The target is a DUF2203 family protein from Actinomycetota, or possibly one domain of it. Its binding site combines a helical surface with neighboring strands and loops.

Target sequence: MRYWTLDEATAALPHVREAVGRIRELVEAMQSSAEPNHAQPSGNGQVPGTRSERSAELETLVGELTDQGIVVRDPARGLIDFPAQSPSGREYLLCWLDGEDAIDWWHWPDAGFAGRTPLTSPPE

Starting minibinder, 65 residues: QSLYEYYAEDPDFFRIAKLALKEWPKEEGLPPFPEESITEDSLYVYVVFSPSFREVYERLKRELQ

The two are predicted to dock like this:
Amino acid sequence: MRYWTLDEATAALPHVREAVGRIRELVEAMQSSAEPNHAQPSGNGQVPGTRSERSAELETLVGELTDQGIVVRDPARGLIDFPAQSPSGREYLLCWLDGEDAIDWWHWPDAGFAGRTPLTSPPE
Amino acid sequence: QSLYEYYAEDPDFFRIAKLALKEWPKEEGLPPFPEESITEDSLYVYVVFSPSFREVYERLKRELQ
């Protein structure tokens, strides 16, 4: 497992934000095109890709994040964690939710999103 | 074949996945999901692409056999 520093995660964030944004677009497209009817030609202004093509792109984008050791917690809401080590050697998670301007939060693995702490009070 | 197709073939998938969507946020410390945001495709996305969600789903599937 790779551990991230805050500086590394911050440097990666523009790229991560772009990938997460695309993941969310694909998920939203799958949700709005929930194809229940099997003979349903769509309107001319928007032709959705196949479910297989969208799933393949999702797998690629998610795989790019997980191959770097980034944890995808909530793909539809854009919640991801960067595993990190505190000065005492404990594992913690740098936590970022799409829409946040920076990586400003962390939590212990068992605390979860609701237990996020501002990085102004860093882990020990 | 894809993990998407694997789960889509289970006739109990949506029932179990909806239960997991209620339980998983509690275990992860996440906000609950609004009912209106729960769709069949969103449930597939979570089970395929969120390992912690999938773990809850598989546990519930074993318990409800």

The target's helices supply Val27, Met30, Gln31, Arg51, Leu58, Glu59 and Val62, while its strands and loops supply Val71 through Arg77, Leu79, Phe113 and Ala114. However plausible they look, all structures and binding effects here are computed, not measured. Each candidate mutates the working design, the best so far, and only predicted improvements are carried forward.

## Candidate 1: D41Q and Y46Q

Binder Asp41 touches target Met30 and forms a salt bridge with Arg51. Binder Tyr46 hydrogen-bonds to target Asp74 and lies against Asp74, Pro75 and Ala76. With both mutations in place, predicted binding is weaker than for the working design. No reliable pose emerges, and losing either the charge or the ring could be responsible.

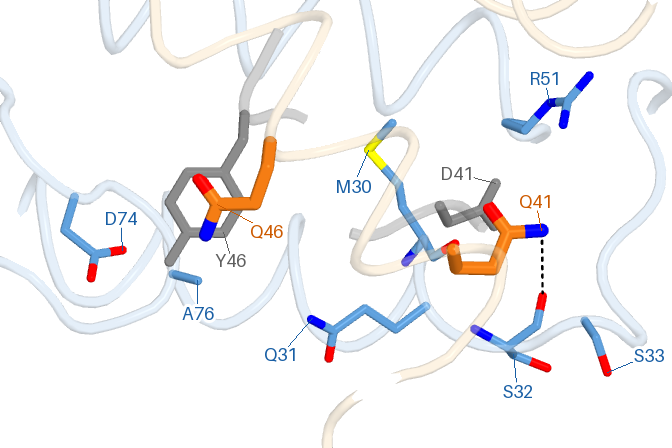
D41Q and Y46Q appear with old side chains gray, new ones orange, and target residues, including Met30, Arg51 and Asp74, blue. The close-ups each come from a single predicted structure, whose polar contacts are dashed; the description keeps to bonds found in a majority of the models.

## Candidate 2: G29E and L30F

In a binder loop, Gly29 makes a backbone hydrogen bond with target Ala114, and Leu30 rests on target Leu79 and Phe113. Computed affinity following these mutations turns out far lower. The pose is uncertain; larger side chains may crowd this loop.

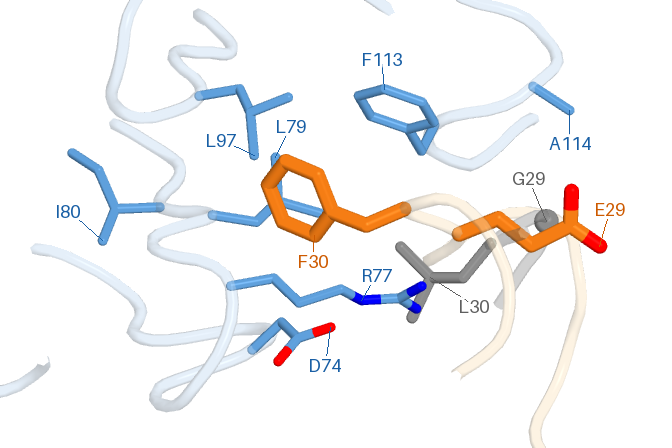
G29E and L30F are overlaid on the earlier pose near target Leu79, Phe113 and Ala114.

## Candidate 3: L30Q and D41S

The binder's Leu30 meets target Leu79 and Phe113, and its Asp41 pairs with target Arg51. Put simply, the mutations are predicted to make this binder stick less tightly. No dependable pose results, perhaps because a hydrophobic contact and a salt bridge are both sacrificed.

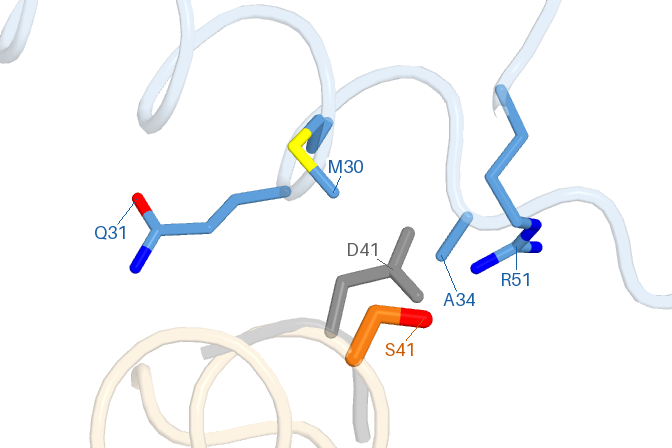
D41S is overlaid on the earlier pose near target Met30 and Arg51.

## Candidate 4: L30D

Only binder Leu30, against target Leu79 and Phe113, changes here. The modelled grip of the L30D variant loosens greatly. It finds no convincing pose, probably because burying a carboxylate against nonpolar side chains is costly.

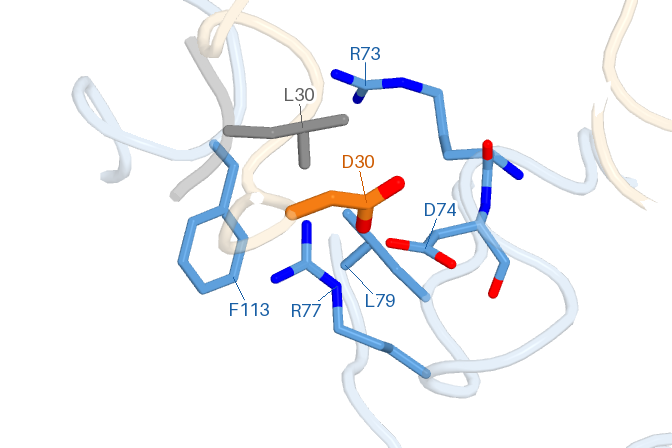
L30D is overlaid on the earlier pose near target Leu79 and Phe113.

## Candidate 5: S42T

Ser42, in the binder's third helix, touches target Gln31. S42T makes for a far better predicted binder and joins the working design. Thr42 keeps that contact. Binder Glu28 gains hydrogen bonds to the target backbone at Phe113 and Ala114, and binder Val45 reaches target Leu58, although binder Leu30 leaves target Leu79. Threonine's extra methyl may seat the helix more snugly.

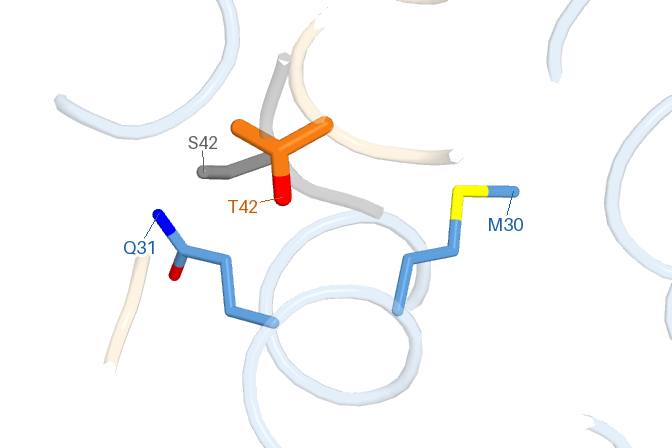
S42T appears beside target Met30 and Gln31.

## Candidate 6: Q1R and E28G

Binder Gln1 grazes target Glu59. Glu28, in the binder's second helix, forms a salt bridge with target Arg73 and bonds to the backbone of Phe113 and Ala114. With these mutations, the binder appears in the model to bind far less tightly. Arg1 has no lasting contact, and Gly28 keeps only the Ala114 bond. The losses at position 28 are the likelier cause, though neither mutation is tested alone.

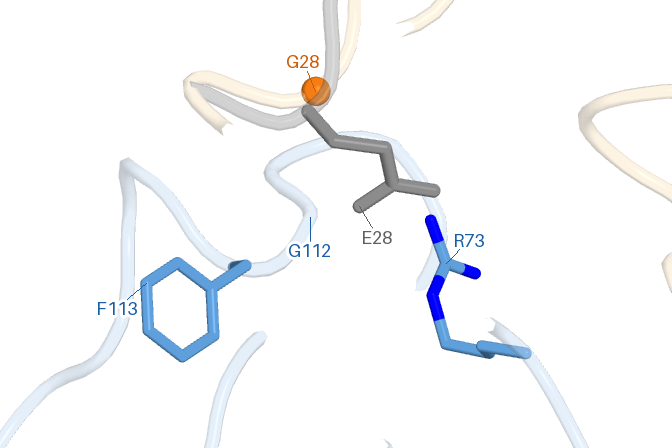
E28G appears beside target Arg73, Gly112 and Phe113.

## Candidate 7: E28Q and F49Y

Binder Glu28 pairs with target Arg73, while Phe49, in the binder's third helix, covers target Leu58, Glu59 and Val62. With both mutations in place, predicted binding is stronger, and both are kept. Gln28 hydrogen-bonds to Arg73 and retains backbone bonds to target Phe113 and Ala114. Tyr49 covers the same patch as before, and binder Leu30 gains target Asp74 and Leu79. The salt bridge seems dispensable, but neither mutation can claim the gain alone.

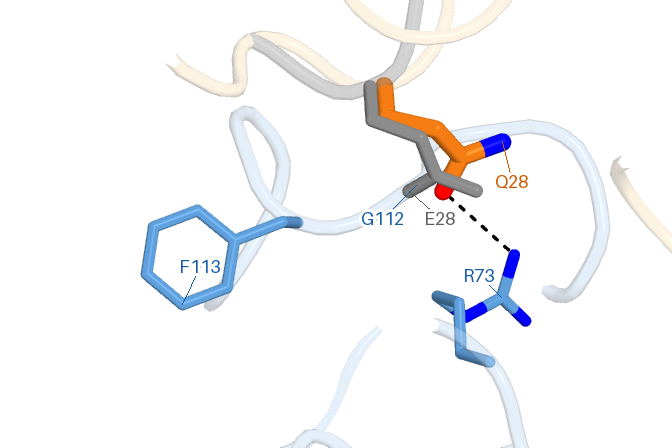
E28Q appears beside target Arg73, Gly112 and Phe113.

## Candidate 8: E27D

Glu27, in the binder's second helix, only brushes target Ala111. Computed affinity following E27D turns out lower. Asp27 has no stable contact, and the binder's Leu30, Ser37 and Pro51 lose target Asp74, Gln31 and Val71, respectively. Aspartate suits helices less well than glutamate, which may unsettle the fit.

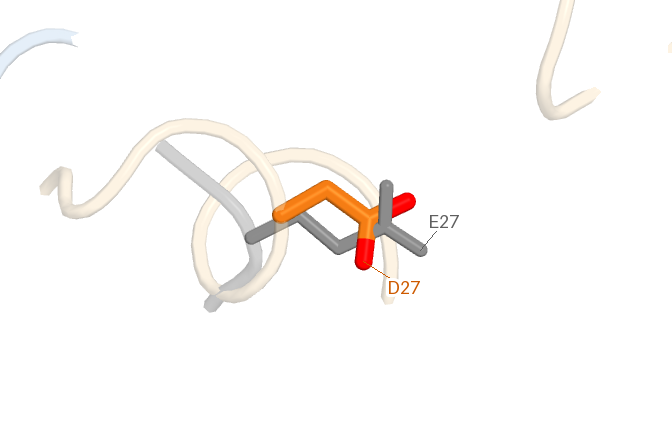
E27D appears with no target residue close enough to draw.

## Candidate 9: E36D and Y46R

Binder loop residue Glu36 grazes target Gln31, while binder Tyr46 lies along target Asp74 through Ala76. Put simply, the pair is predicted to make this binder stick far less tightly. The pose is unresolved. Arginine may replace the ring poorly, especially near the target's positive Arg77, although E36D could contribute.

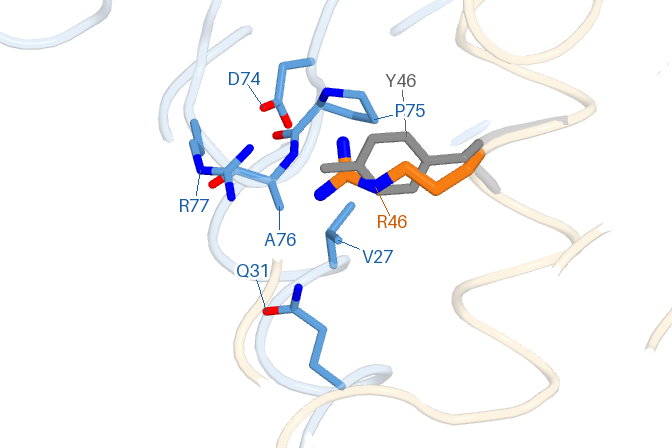
Y46R is overlaid on the earlier pose near target Asp74 through Arg77.

## Candidate 10: W24Y and Y46F

Trp24, in the binder's second helix, leans on target Arg73 and Asp74; binder Tyr46 hydrogen-bonds to target Asp74 and Ala76. The variant's modelled grip neither tightens nor loosens appreciably. Phe46 loses those bonds but preserves the packing, while Tyr24 stays against Arg73 and bonds to its backbone. The ring at 46 may matter more than its hydroxyl, or gains may offset losses.

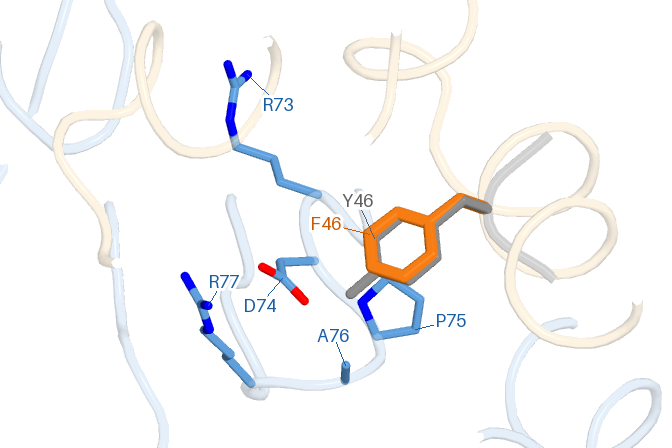
Y46F appears beside target Asp74, Pro75 and Ala76.

## Candidate 11: P31Q

Binder loop residue Pro31 hydrogen-bonds through its backbone to target Arg77. P31Q makes for an essentially unchanged binder in the prediction. The bond survives, presumably because it needs no particular side chain.

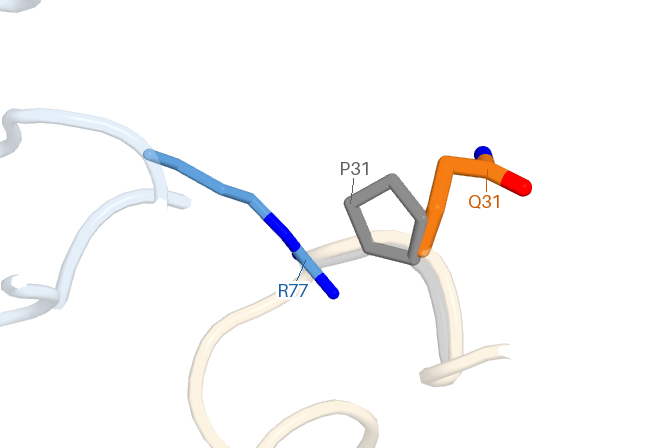
P31Q appears beside target Arg77.

## Candidate 12: G29L and D41G

Binder Gly29 now only skims target Phe113 and Ala114, while binder Asp41 engages target Met30 and Arg51. With these mutations, the binder appears in the model to bind far less tightly. The pose shifts, Leu29 meets target Ala111, and Gly41 offers no salt bridge. Added bulk in the loop, a lost anchor in the helix, or both may displace the binder.

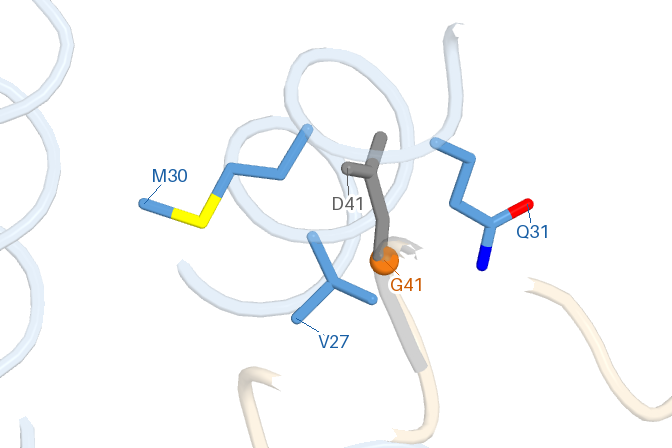
D41G appears near target Val27, Met30 and Gln31, with the old binder overlaid on the new pose.

## Candidate 13: F14R

Phe14, in the binder's second helix, has no persistent target contact. With F14R in place, predicted binding is about the same as for the working design. Arg14 also stays clear of the target, which probably explains the tolerance.

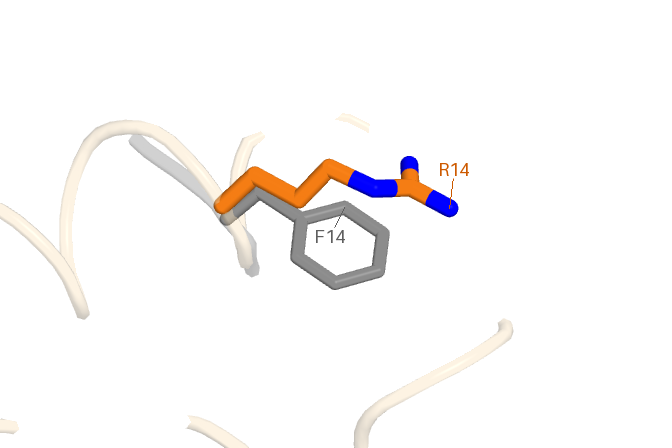
F14R appears with no target residue close enough to draw.

## Candidate 14: D41A and T42R

The binder's Asp41 contacts target Met30 and Arg51, and its Thr42 touches target Gln31. Computed affinity following these mutations turns out far lower. No trustworthy pose remains; the missing carboxylate and the bulky arginine are both plausible causes.

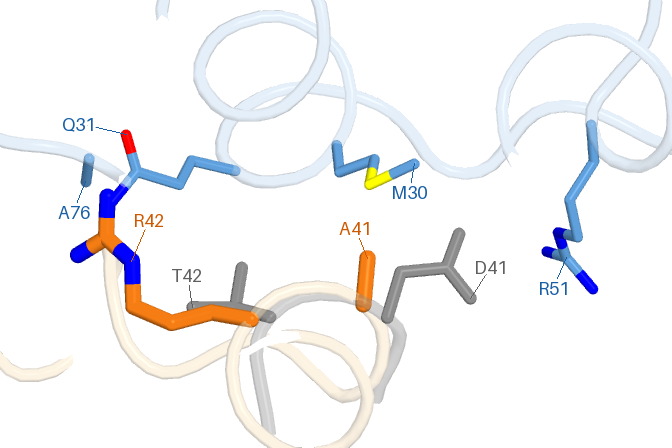
D41A and T42R are overlaid on the earlier pose near target Met30, Gln31 and Arg51.

## Candidate 15: S37P and Y46N

Binder loop residue Ser37 touches target Gln31, and binder Tyr46 covers target Asp74 through Ala76. Put simply, the pair is predicted to make this binder stick far less tightly. Its placement is uncertain. Asparagine may be too small to replace the ring, and proline may distort the loop.

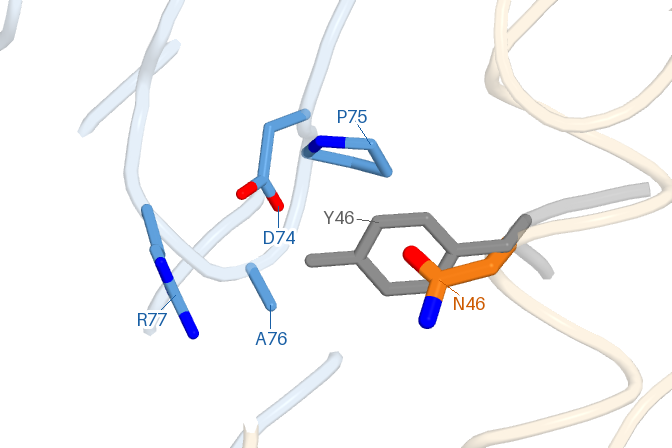
Y46N appears beside target Asp74 through Arg77.

## Candidate 16: F14R and L21I

Neither Phe14 nor Leu21, both in the binder's second helix, holds a target contact. The variant's modelled grip tightens, and both mutations are kept. Neither new residue engages the target, so contacts do not explain the gain. Since F14R alone is neutral, L21I or the combination seems responsible.

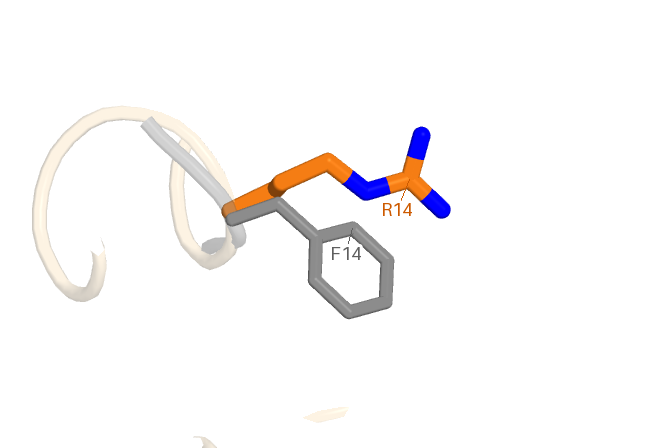
F14R is shown without target residues, as none lies close enough.

## Candidate 17: P51Y

Pro51, in the binder's fourth helix, rests on target Val71. P51Y makes for a far worse predicted binder. Tyr51 merely grazes target Val72, binder Gln28 loses a backbone bond to target Phe113, and binder Leu30 leaves target Asp74. Proline's compact, rigid ring probably helps position the interface.

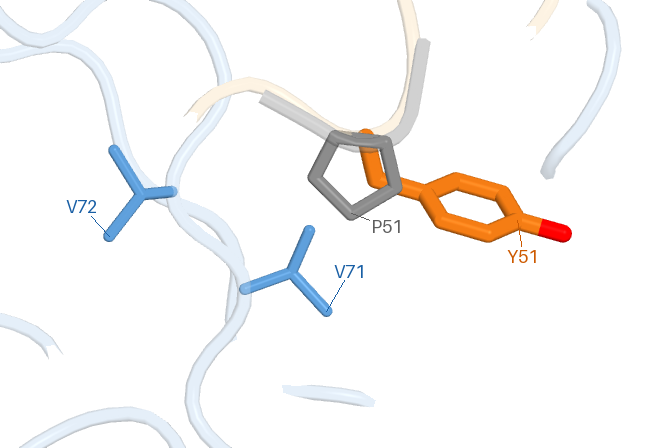
P51Y appears beside target Val71 and Val72.

## What the predictions favor

The best design carries F14R, L21I, E28Q, S42T and F49Y. It has a confidently modelled interface and is predicted to bind far better than the start.

Final sequence: QSLYEYYAEDPDFRRIAKLAIKEWPKEQGLPPFPEESITEDTLYVYVVYSPSFREVYERLKRELQ

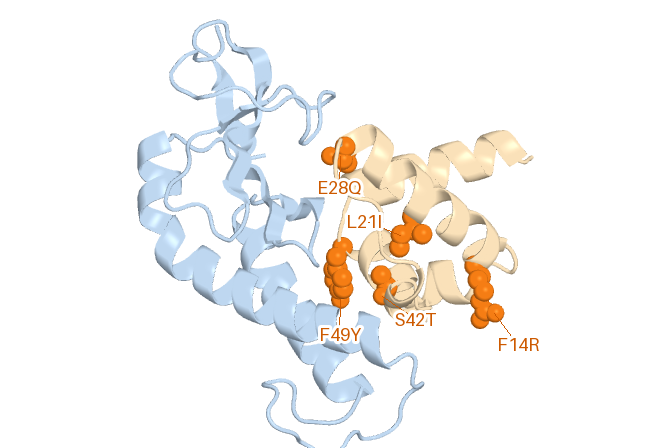
The final complex shows the target in pale blue, the binder in pale orange, and the mutated side chains as orange spheres.

Against the target's helices, the predictions favor an acidic binder Asp41 facing target Arg51, threonine over serine at 42 beside target Gln31, and an aromatic residue at 49 over target Leu58 and Val62. Binder Val45, never varied, adds hydrophobic packing between them.

Against the strands and loops, they favor binder aromatics at 24 and 46 along target Arg73 through Ala76, a hydrogen-bonding side chain at 28 for target Arg73, leucine at 30 against target Phe113, and proline at 51 on target Val71.

They disfavor aspartate at binder positions 27 and 30 and tyrosine at 51. Evidence from paired mutations, which is less certain, also argues against glycine at 28, bulk at 29 or 42, and removing the acid at 41 or the ring at 46.